Target, an Imm27 family immunity protein from bacteria: MEELAPNESMLEGAWDFDGSSMEANDACKRIDWLINNNLIEMSVNGDGWEVLYQDPNDKLYWLLTYPQSHIHGGGPPRLNAISEIEAKGMFNV

Starting design, an 88-residue minibinder: QRRAERVESEAERIRRLIDEQQFDADSEAGIVARASFEAVLDLVESGDRENFESAVELLEIIQENFPGLVDPRLLHAVQRLIREARQQ

Predicted complex (target, then binder):
């Protein structure tokens, strides 16, 4: 899987529907790989649905959320860069 | 201390998510899906490292057979719980 690039700021997961099956898009699969294999878990906030990660390569902060969590079956994940000031304000790091 | 408190909260979150999945009790697929998620919860609650890995594998199998029935928050929460258990 591809590590985060310096010019990336957001990975937006989505469900793909082609009339025969529902599949996680490439962003969902990449987010899964990143949070399990590359990114460092820093902190968890809310009822566990906001998770702060840090990229070990450049020390940038990334926020994991599920913006459509209200839909049946759950919403796809979203991973977006946030500033150090935002990270410290939202999490106790 | 805070870690023990968070583990209890994560298990409660997992139970809430399973309840929120709104399995259709009138269909065979809904009955099987609910039973499968309850098995995942049993594996997570066992505390055994091998069972956490089995829980993740079972979630992947459910997703392959019942697309749209696996909430990614549930999958990710179980993965985080496994990671924390491995750090003991």
């Amino acid at each position: 899987m591809e590590e985060l690039a310096p010019n990336e700021s957001m990975l937006e997961g989505a469900w793909d529907f082609d009339g025969s099956s529902m599949e996680a898009n490439d962003a969902c699969k990449r987010i899964d790989w990143l949070i399990n294999n590359n990114l460092i878990e820093m902190s968890v906030n809310g009822d566990g649905w906001e998770v702060l990660y840090q990229d070990p390569n450049d020390k940038l902060y990334w926020l994991l959320t599920y913006p459509q969590s209200h839909i049946h079956g759950g919403g796809p994940p979203r991973l977006n860069a946030i500033s150090e000031i935002e990270a410290k304000g939202m999490f106790n790091v | 201390q805070r870690r023990a408190e968070r583990v209890e909260s994560e298990a409660e979150r997992i139970r809430r998510l399973i309840d929120e999945q709104q399995f259709d009790a009138d269909s065979e697929a809904g009955i099987v899906a609910r039973a499968s998620f309850e098995a995942v919860l049993d594996l997570v609650e066992s505390g055994d490292r091998e069972n956490f890995e089995s829980a993740v594998e079972l979630l992947e199998i459910i997703q392959e057979n019942f697309p749209g029935l696996v909430d990614p928050r549930l999958l990710h929460a179980v993965q985080r719980l496994i990671r924390e258990a491995r750090q003991q």

All structures and binding outcomes below were computed, and none was measured.

## Step 1: Arg80 and Arg83

R80H+R83K was predicted to impair binding severely. Both arginines sat on the binder's helix 4: Arg80 had lain against target Glu41 and Val51 and hydrogen-bonded to the Gly48 backbone, while Arg83 had bonded to target Asn36 and formed a salt bridge with Glu41. Shorter side chains may have fallen short of these partners, but the variant could not be placed reliably. The starting sequence remained the working design.

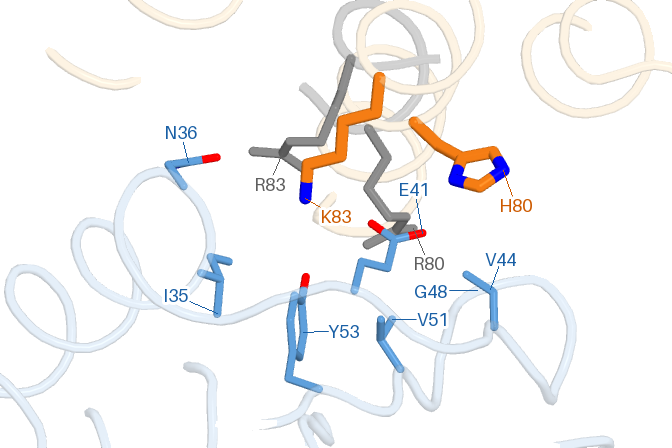
R80H+R83K near target Asn36, Glu41, Gly48 and Val51, with old side chains in gray, new ones in orange and target residues in blue. Here and below, any dashes link polar atoms that lie close in one sampled model; the discussion ignores those that don't recur across predictions.

## Step 2: Arg6, Pro72 and Arg73

R6Q+P72N+R73L underperformed badly in silico, leaving the docking uncertain. Binder Arg6 had made no lasting contact, but on helix 4, Pro72 had nestled among target Trp15, Tyr66, Gly75 and Pro77, and Arg73 had rested on Trp49, Tyr66 and Ser69. Losing a compact ring and a long cation, both suited to aromatic surfaces, was the likely cost.

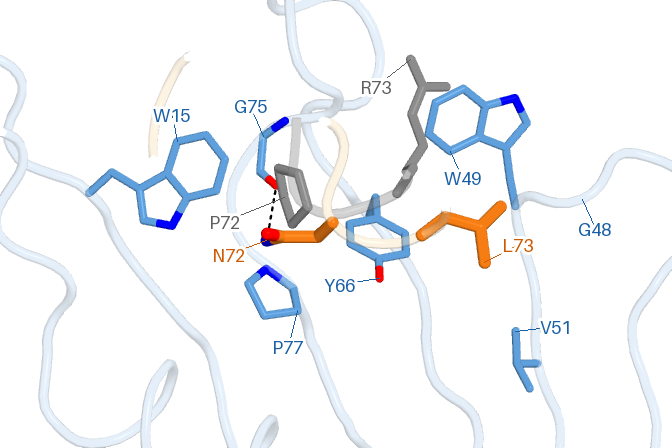
P72N+R73L near target Trp15, Trp49, Tyr66 and Pro77.

## Step 3: Leu74

L74Y was predicted to improve binding. Leu74, on the binder's helix 4, had made no consistent contact, whereas tyrosine reached target Trp49. Its longer, flat side chain probably covered more of the indole ring. The mutation entered the working design.

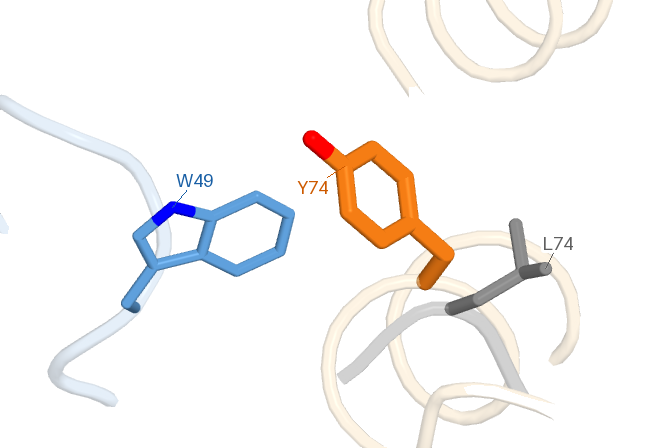
L74Y beside target Trp49.

## Step 4: Asn65 and Asp71

N65F+D71S fell far behind the working design in silico. Binder position 65, on helix 3, stayed clear of the target. In the loop before helix 4, Ser71 exchanged aspartate's contact with target Gly74 for contact and a backbone hydrogen bond at Gly73. Meanwhile, binder Pro72 lost target Tyr66 and binder Arg73 lost target Ser69, suggesting that the new bond came with a poorer fit nearby.

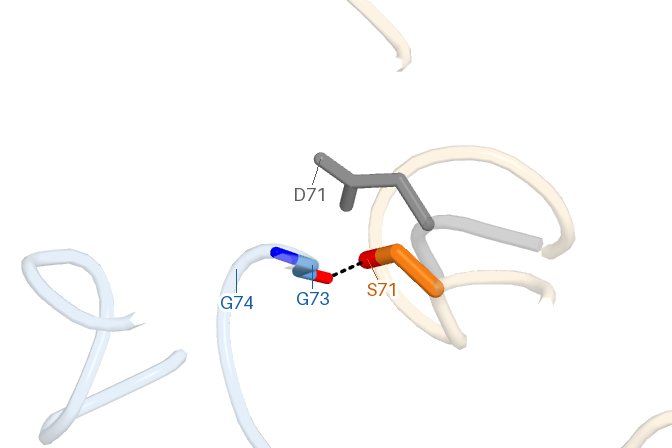
D71S beside target Gly73 and Gly74.

## Step 5: Pro67, Gly68 and Tyr74

P67E+G68A+Y74W was predicted to impair binding. In the binder's loop, Pro67 had leaned on target Glu23 and Ala24, and Gly68 had grazed Trp15 and Gly73. These contacts disappeared, and Trp74 did not keep tyrosine's contact with target Trp49. Repulsion between binder Glu67 and target Glu23 may have contributed.

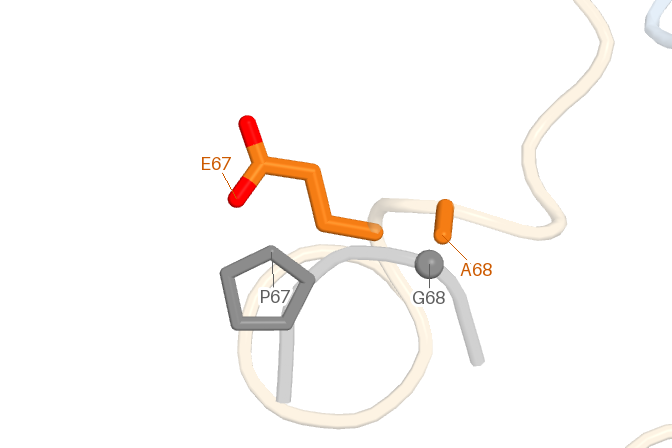
P67E+G68A, with the old binder laid onto the new pose and no target residue close enough to draw.

## Step 6: Asp71 and Arg73

D71H+R73Y underperformed by a wide margin in silico, with no dependable model of the complex. Binder Asp71 had touched target Gly74, and binder Arg73 had spanned target Trp49, Tyr66 and Ser69. Tyrosine offered an aromatic ring but lacked the charge and flexibility that may have suited arginine to this site.

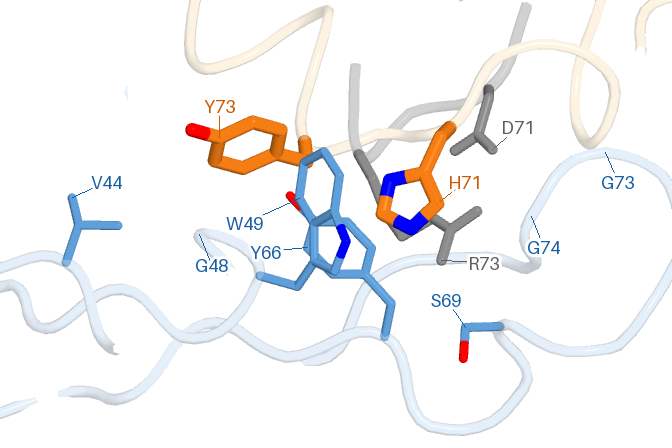
D71H+R73Y laid onto the earlier pose, near target Trp49, Tyr66, Ser69 and Gly74.

## Step 7: Glu64 and Ala77

For E64K+A77D, the prediction was sharply impaired binding and an unresolved pose. Binder Glu64, on helix 3, had no regular partner, while Ala77, on helix 4, had brushed target Trp49. Aspartate may have been costly beside that ring, although the charge reversal at position 64 could also have mattered.

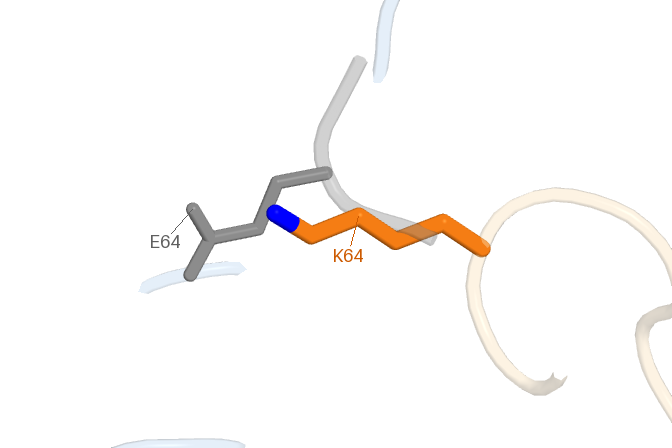
E64K laid onto the earlier pose, with no target residue close enough to draw.

## Step 8: Leu17 and Arg83

L17K+R83K outperformed the working design in silico. On the binder's helix 1, Lys17 gave up leucine's contact with target Trp49. Binder Lys83 kept a hydrogen bond to target Asn36, now through that residue's backbone. These contacts did not explain the gain, though the result pointed toward R80H as the likelier problem in step 1. Both mutations were carried forward.

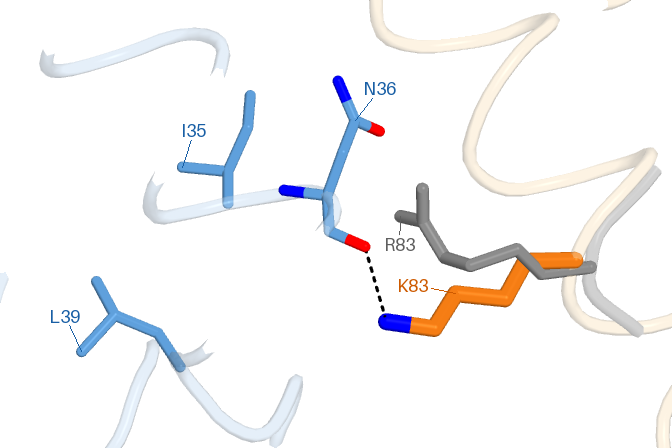
R83K near target Ile35, Asn36 and Leu39.

## Step 9: Asp26 and Glu84

D26E+E84K underperformed in silico. Binder loop position 26 stayed away from the target, while Lys84, on helix 4, formed a new salt bridge with target Glu41, and binder Lys17 picked up target Trp49. These apparently favorable contacts left the decline unexplained, and neither mutation was kept.

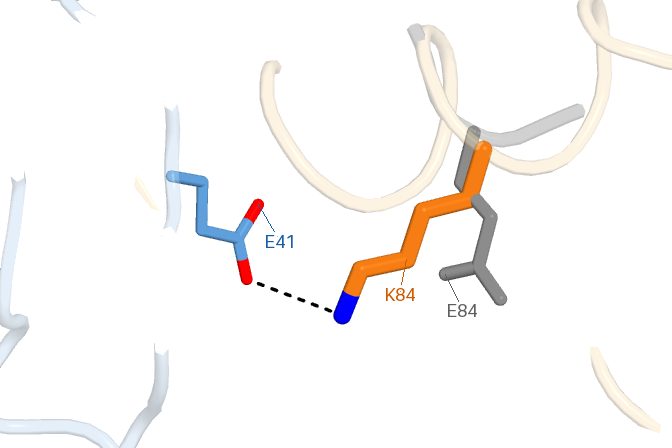
E84K beside target Glu41.

## Step 10: Arg73 and Arg80

R73H+R80Q was predicted to impair binding greatly, and its placement was unreliable. Binder Arg73 had covered target Trp49, Tyr66 and Ser69, and binder Arg80 had met target Glu41 and Val51. Both replacements were polar, but shorter and largely uncharged, suggesting that polarity alone could not stand in for at least one arginine.

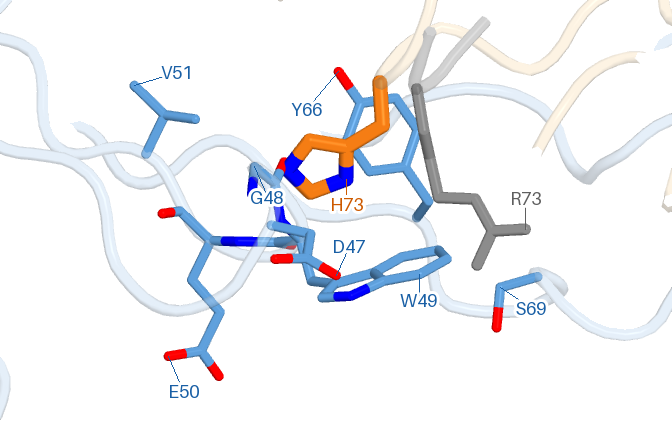
R73H laid onto the earlier pose, near target Trp49, Tyr66 and Ser69.

## Step 11: Gln63 and Arg80

Q63M+R80I trailed far behind in silico and yielded no trustworthy pose. Gln63, on the binder's helix 3, had hydrogen-bonded to target Asp32, a bond that methionine's side chain could not donate. Binder Ile80 might have suited target Val51, but offered nothing to the carboxylate of Glu41.

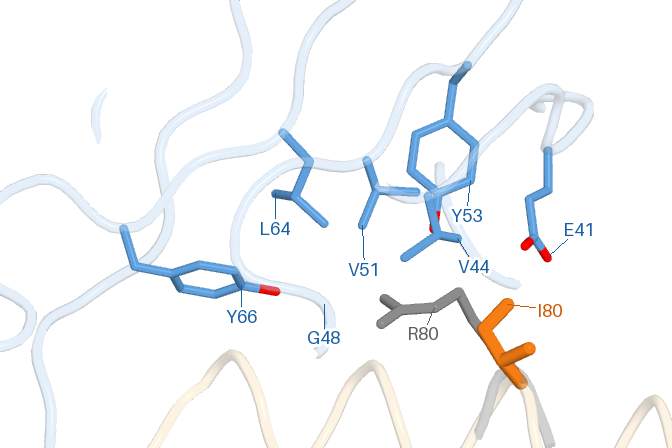
R80I laid onto the earlier pose, near target Glu41, Val44 and Val51.

## Step 12: Asp71, Gln79 and Arg80

D71L+Q79S+R80F was predicted to impair binding heavily, with the pose left in doubt. Binder Asp71 had lain along target Gly73 and Gly74, bonding backbone to backbone with Gly73, and binder Gln79 had hydrogen-bonded to target Asn36. Serine may have been too short for that bond, while binder Phe80 put a nonpolar ring where arginine had met target Glu41.

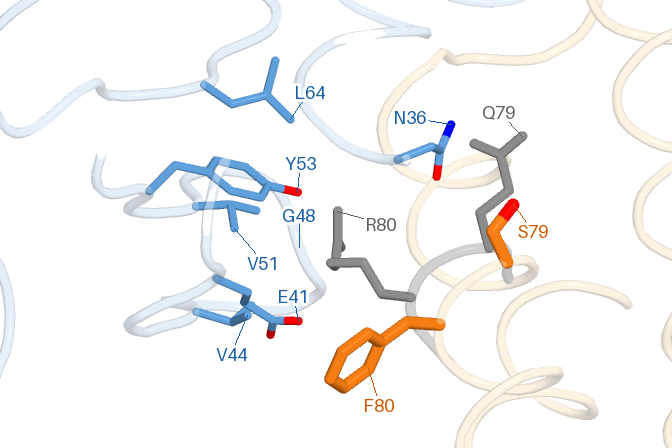
Q79S+R80F laid onto the earlier pose, near target Asn36, Glu41 and Val51.

## Step 13: Arg13, Asp71 and His76

R13M+D71E+H76N markedly underperformed in silico and could not be docked with certainty. Methionine removed the charge with which Arg13, on the binder's helix 1, had paired with target Asp47. Binder Glu71 added length beside target Gly73 and Gly74. On helix 4, binder His76 had hydrogen-bonded to target Asp32 and Tyr66 while touching Ile35 and Pro77, a dual role that asparagine was perhaps too small to fill.

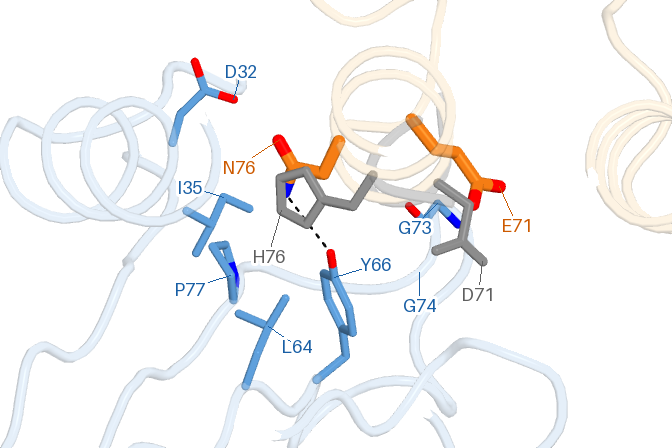
D71E+H76N near target Asp32, Ile35, Tyr66 and Gly73.

## Step 14: Gln22, Arg73 and Arg80

With Q22Y+R73T+R80L, predicted binding was strongly impaired and no credible pose emerged. Binder loop residue Gln22 had only skimmed target His72. The likelier losses were binder Arg73, against target Trp49 and Tyr66, and binder Arg80, against target Glu41 and Val51, since threonine and leucine lacked their reach and charge.

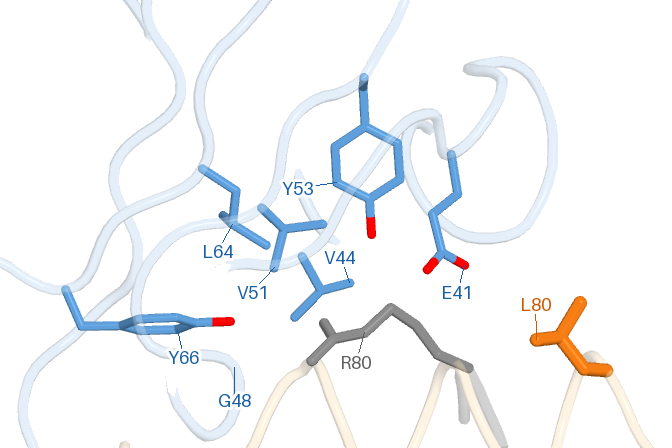
R80L laid onto the earlier pose, near target Glu41, Val44 and Val51.

## Step 15: Gly30, Val70 and Glu84

G30E+V70I+E84K was predicted to improve binding. On the binder's helix 2, Glu30 supplied a side chain where glycine had none, touching and hydrogen-bonding to target His72. Binder Ile70, like valine, only grazed target Gly73. Binder Lys84 again bridged to target Glu41, and binder Arg13 and Lys17 gained contact with target Trp49. Since the same bridge had accompanied a decline in step 9, the His72 bond was a plausible contributor, though no mutation was isolated. All three joined the working design.

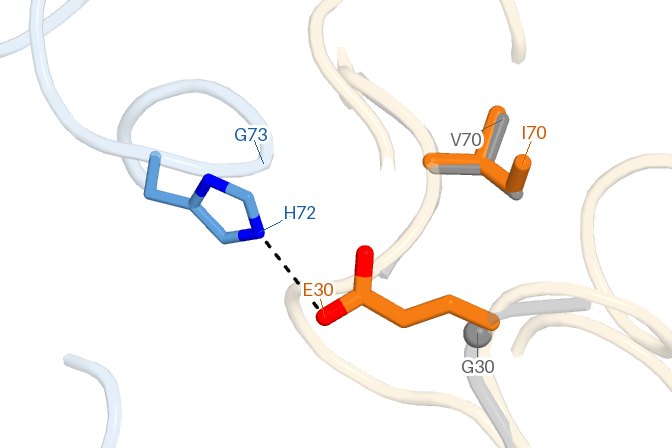
G30E+V70I near target His72 and Gly73.

## Step 16: Pro72

P72V underperformed in silico. Binder Pro72 had fitted against target Trp15, Tyr66, Gly74 and Gly75, whereas valine kept only Tyr66 and added Pro76. Both residues were small and nonpolar, so proline's ring shape, or its constraint on the start of helix 4, probably mattered.

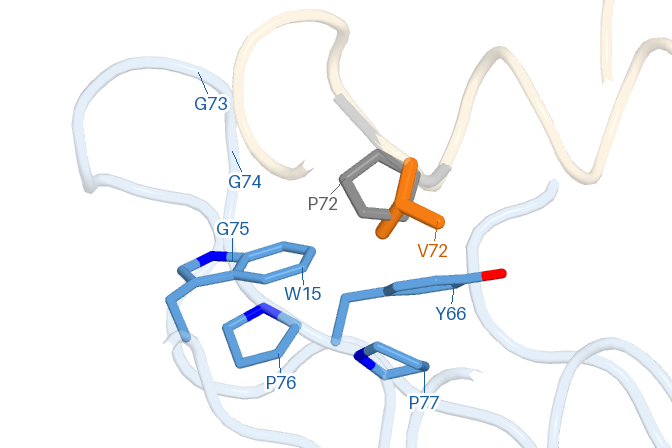
P72V near target Trp15, Tyr66, Gly75 and Pro76.

## Step 17: Glu12 and Pro72

E12Q+P72V was predicted to impair binding. Position 12, on the binder's helix 1, made no lasting contact in either form. Binder Val72 again touched only target Tyr66 and Pro76, and binder Arg13 slipped off target Trp49. Removing the charge at position 12 did not make up for losing proline.

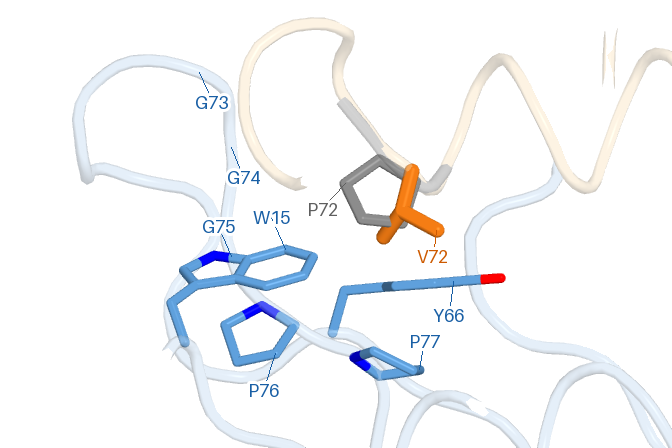
P72V among target Trp15, Tyr66, Gly74 and Pro76.

## Step 18: Asp26, Glu50 and Pro72

D26E+E50D+P72V underperformed substantially in silico. Binder positions 26 and 50, the latter on helix 3, remained off the interface. Binder Val72 touched target Trp15 and Tyr66 and made a backbone bond with Gly73, which binder Asp71 also came to lie against. However, binder Arg13 and Lys17 lost target Trp49, and binder Glu30 lost its bond to target His72. The drop exceeded that of P72V alone, hinting at an indirect cost from one or both acidic swaps.

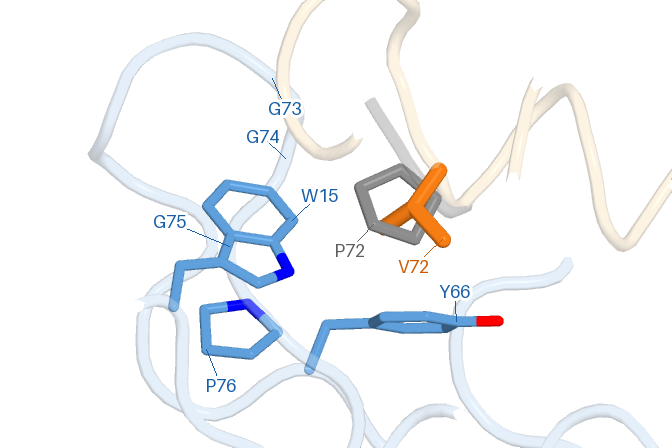
P72V near target Trp15, Tyr66 and Gly73.

## What the predictions favored

The best design came from step 15. It carried L17K+G30E+V70I+L74Y+R83K+E84K, far outperformed the start in silico, and had a confidently modelled interface.

Final design: QRRAERVESEAERIRRKIDEQQFDADSEAEIVARASFEAVLDLVESGDRENFESAVELLEIIQENFPGLIDPRYLHAVQRLIKKARQQ

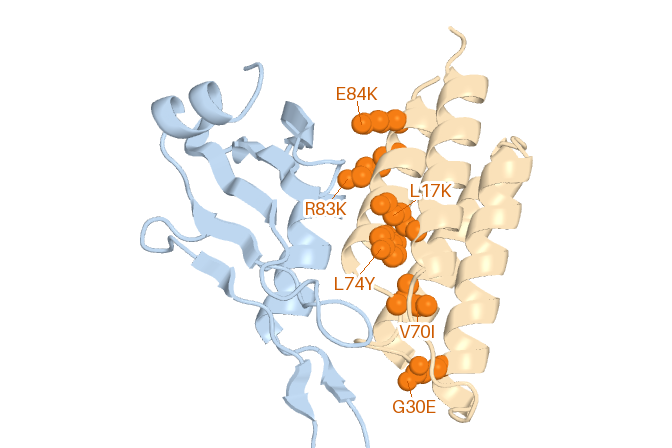
The final complex, with the target in pale blue, the binder in pale orange and side chains that differ from the start as orange spheres.

The binder's helix 4 carried most of the interface. The predictions favored proline at 72 against target Trp15 and Tyr66, and tyrosine at 74 against target Trp49, both supported by single mutations. They also favored keeping binder Arg73 across target Trp49 and Tyr66, His76 between target Asp32 and Tyr66, and Arg80 beside target Gly48 and Val51, although these were only changed in combinations.

Around this core, the favored binder offered hydrogen-bonding glutamines at 63 and 79 to target Asp32 and Asn36, glutamate at 30 to target His72, and lysines at 83 and 84 to the target's Ile35 backbone and Glu41. Binder Arg13 and Lys17 flanked target Trp49, while binder Pro67 rested on target Glu23 and Ala24, and binder Asp71 followed target Gly73 and Gly74.

The predictions argued against replacing binder Asp71, Pro72, Arg73 or Arg80 and, more tentatively, against D26E, Y74W or an acid at 67 or 77. They favored adding contacts around the existing core while leaving its fit intact.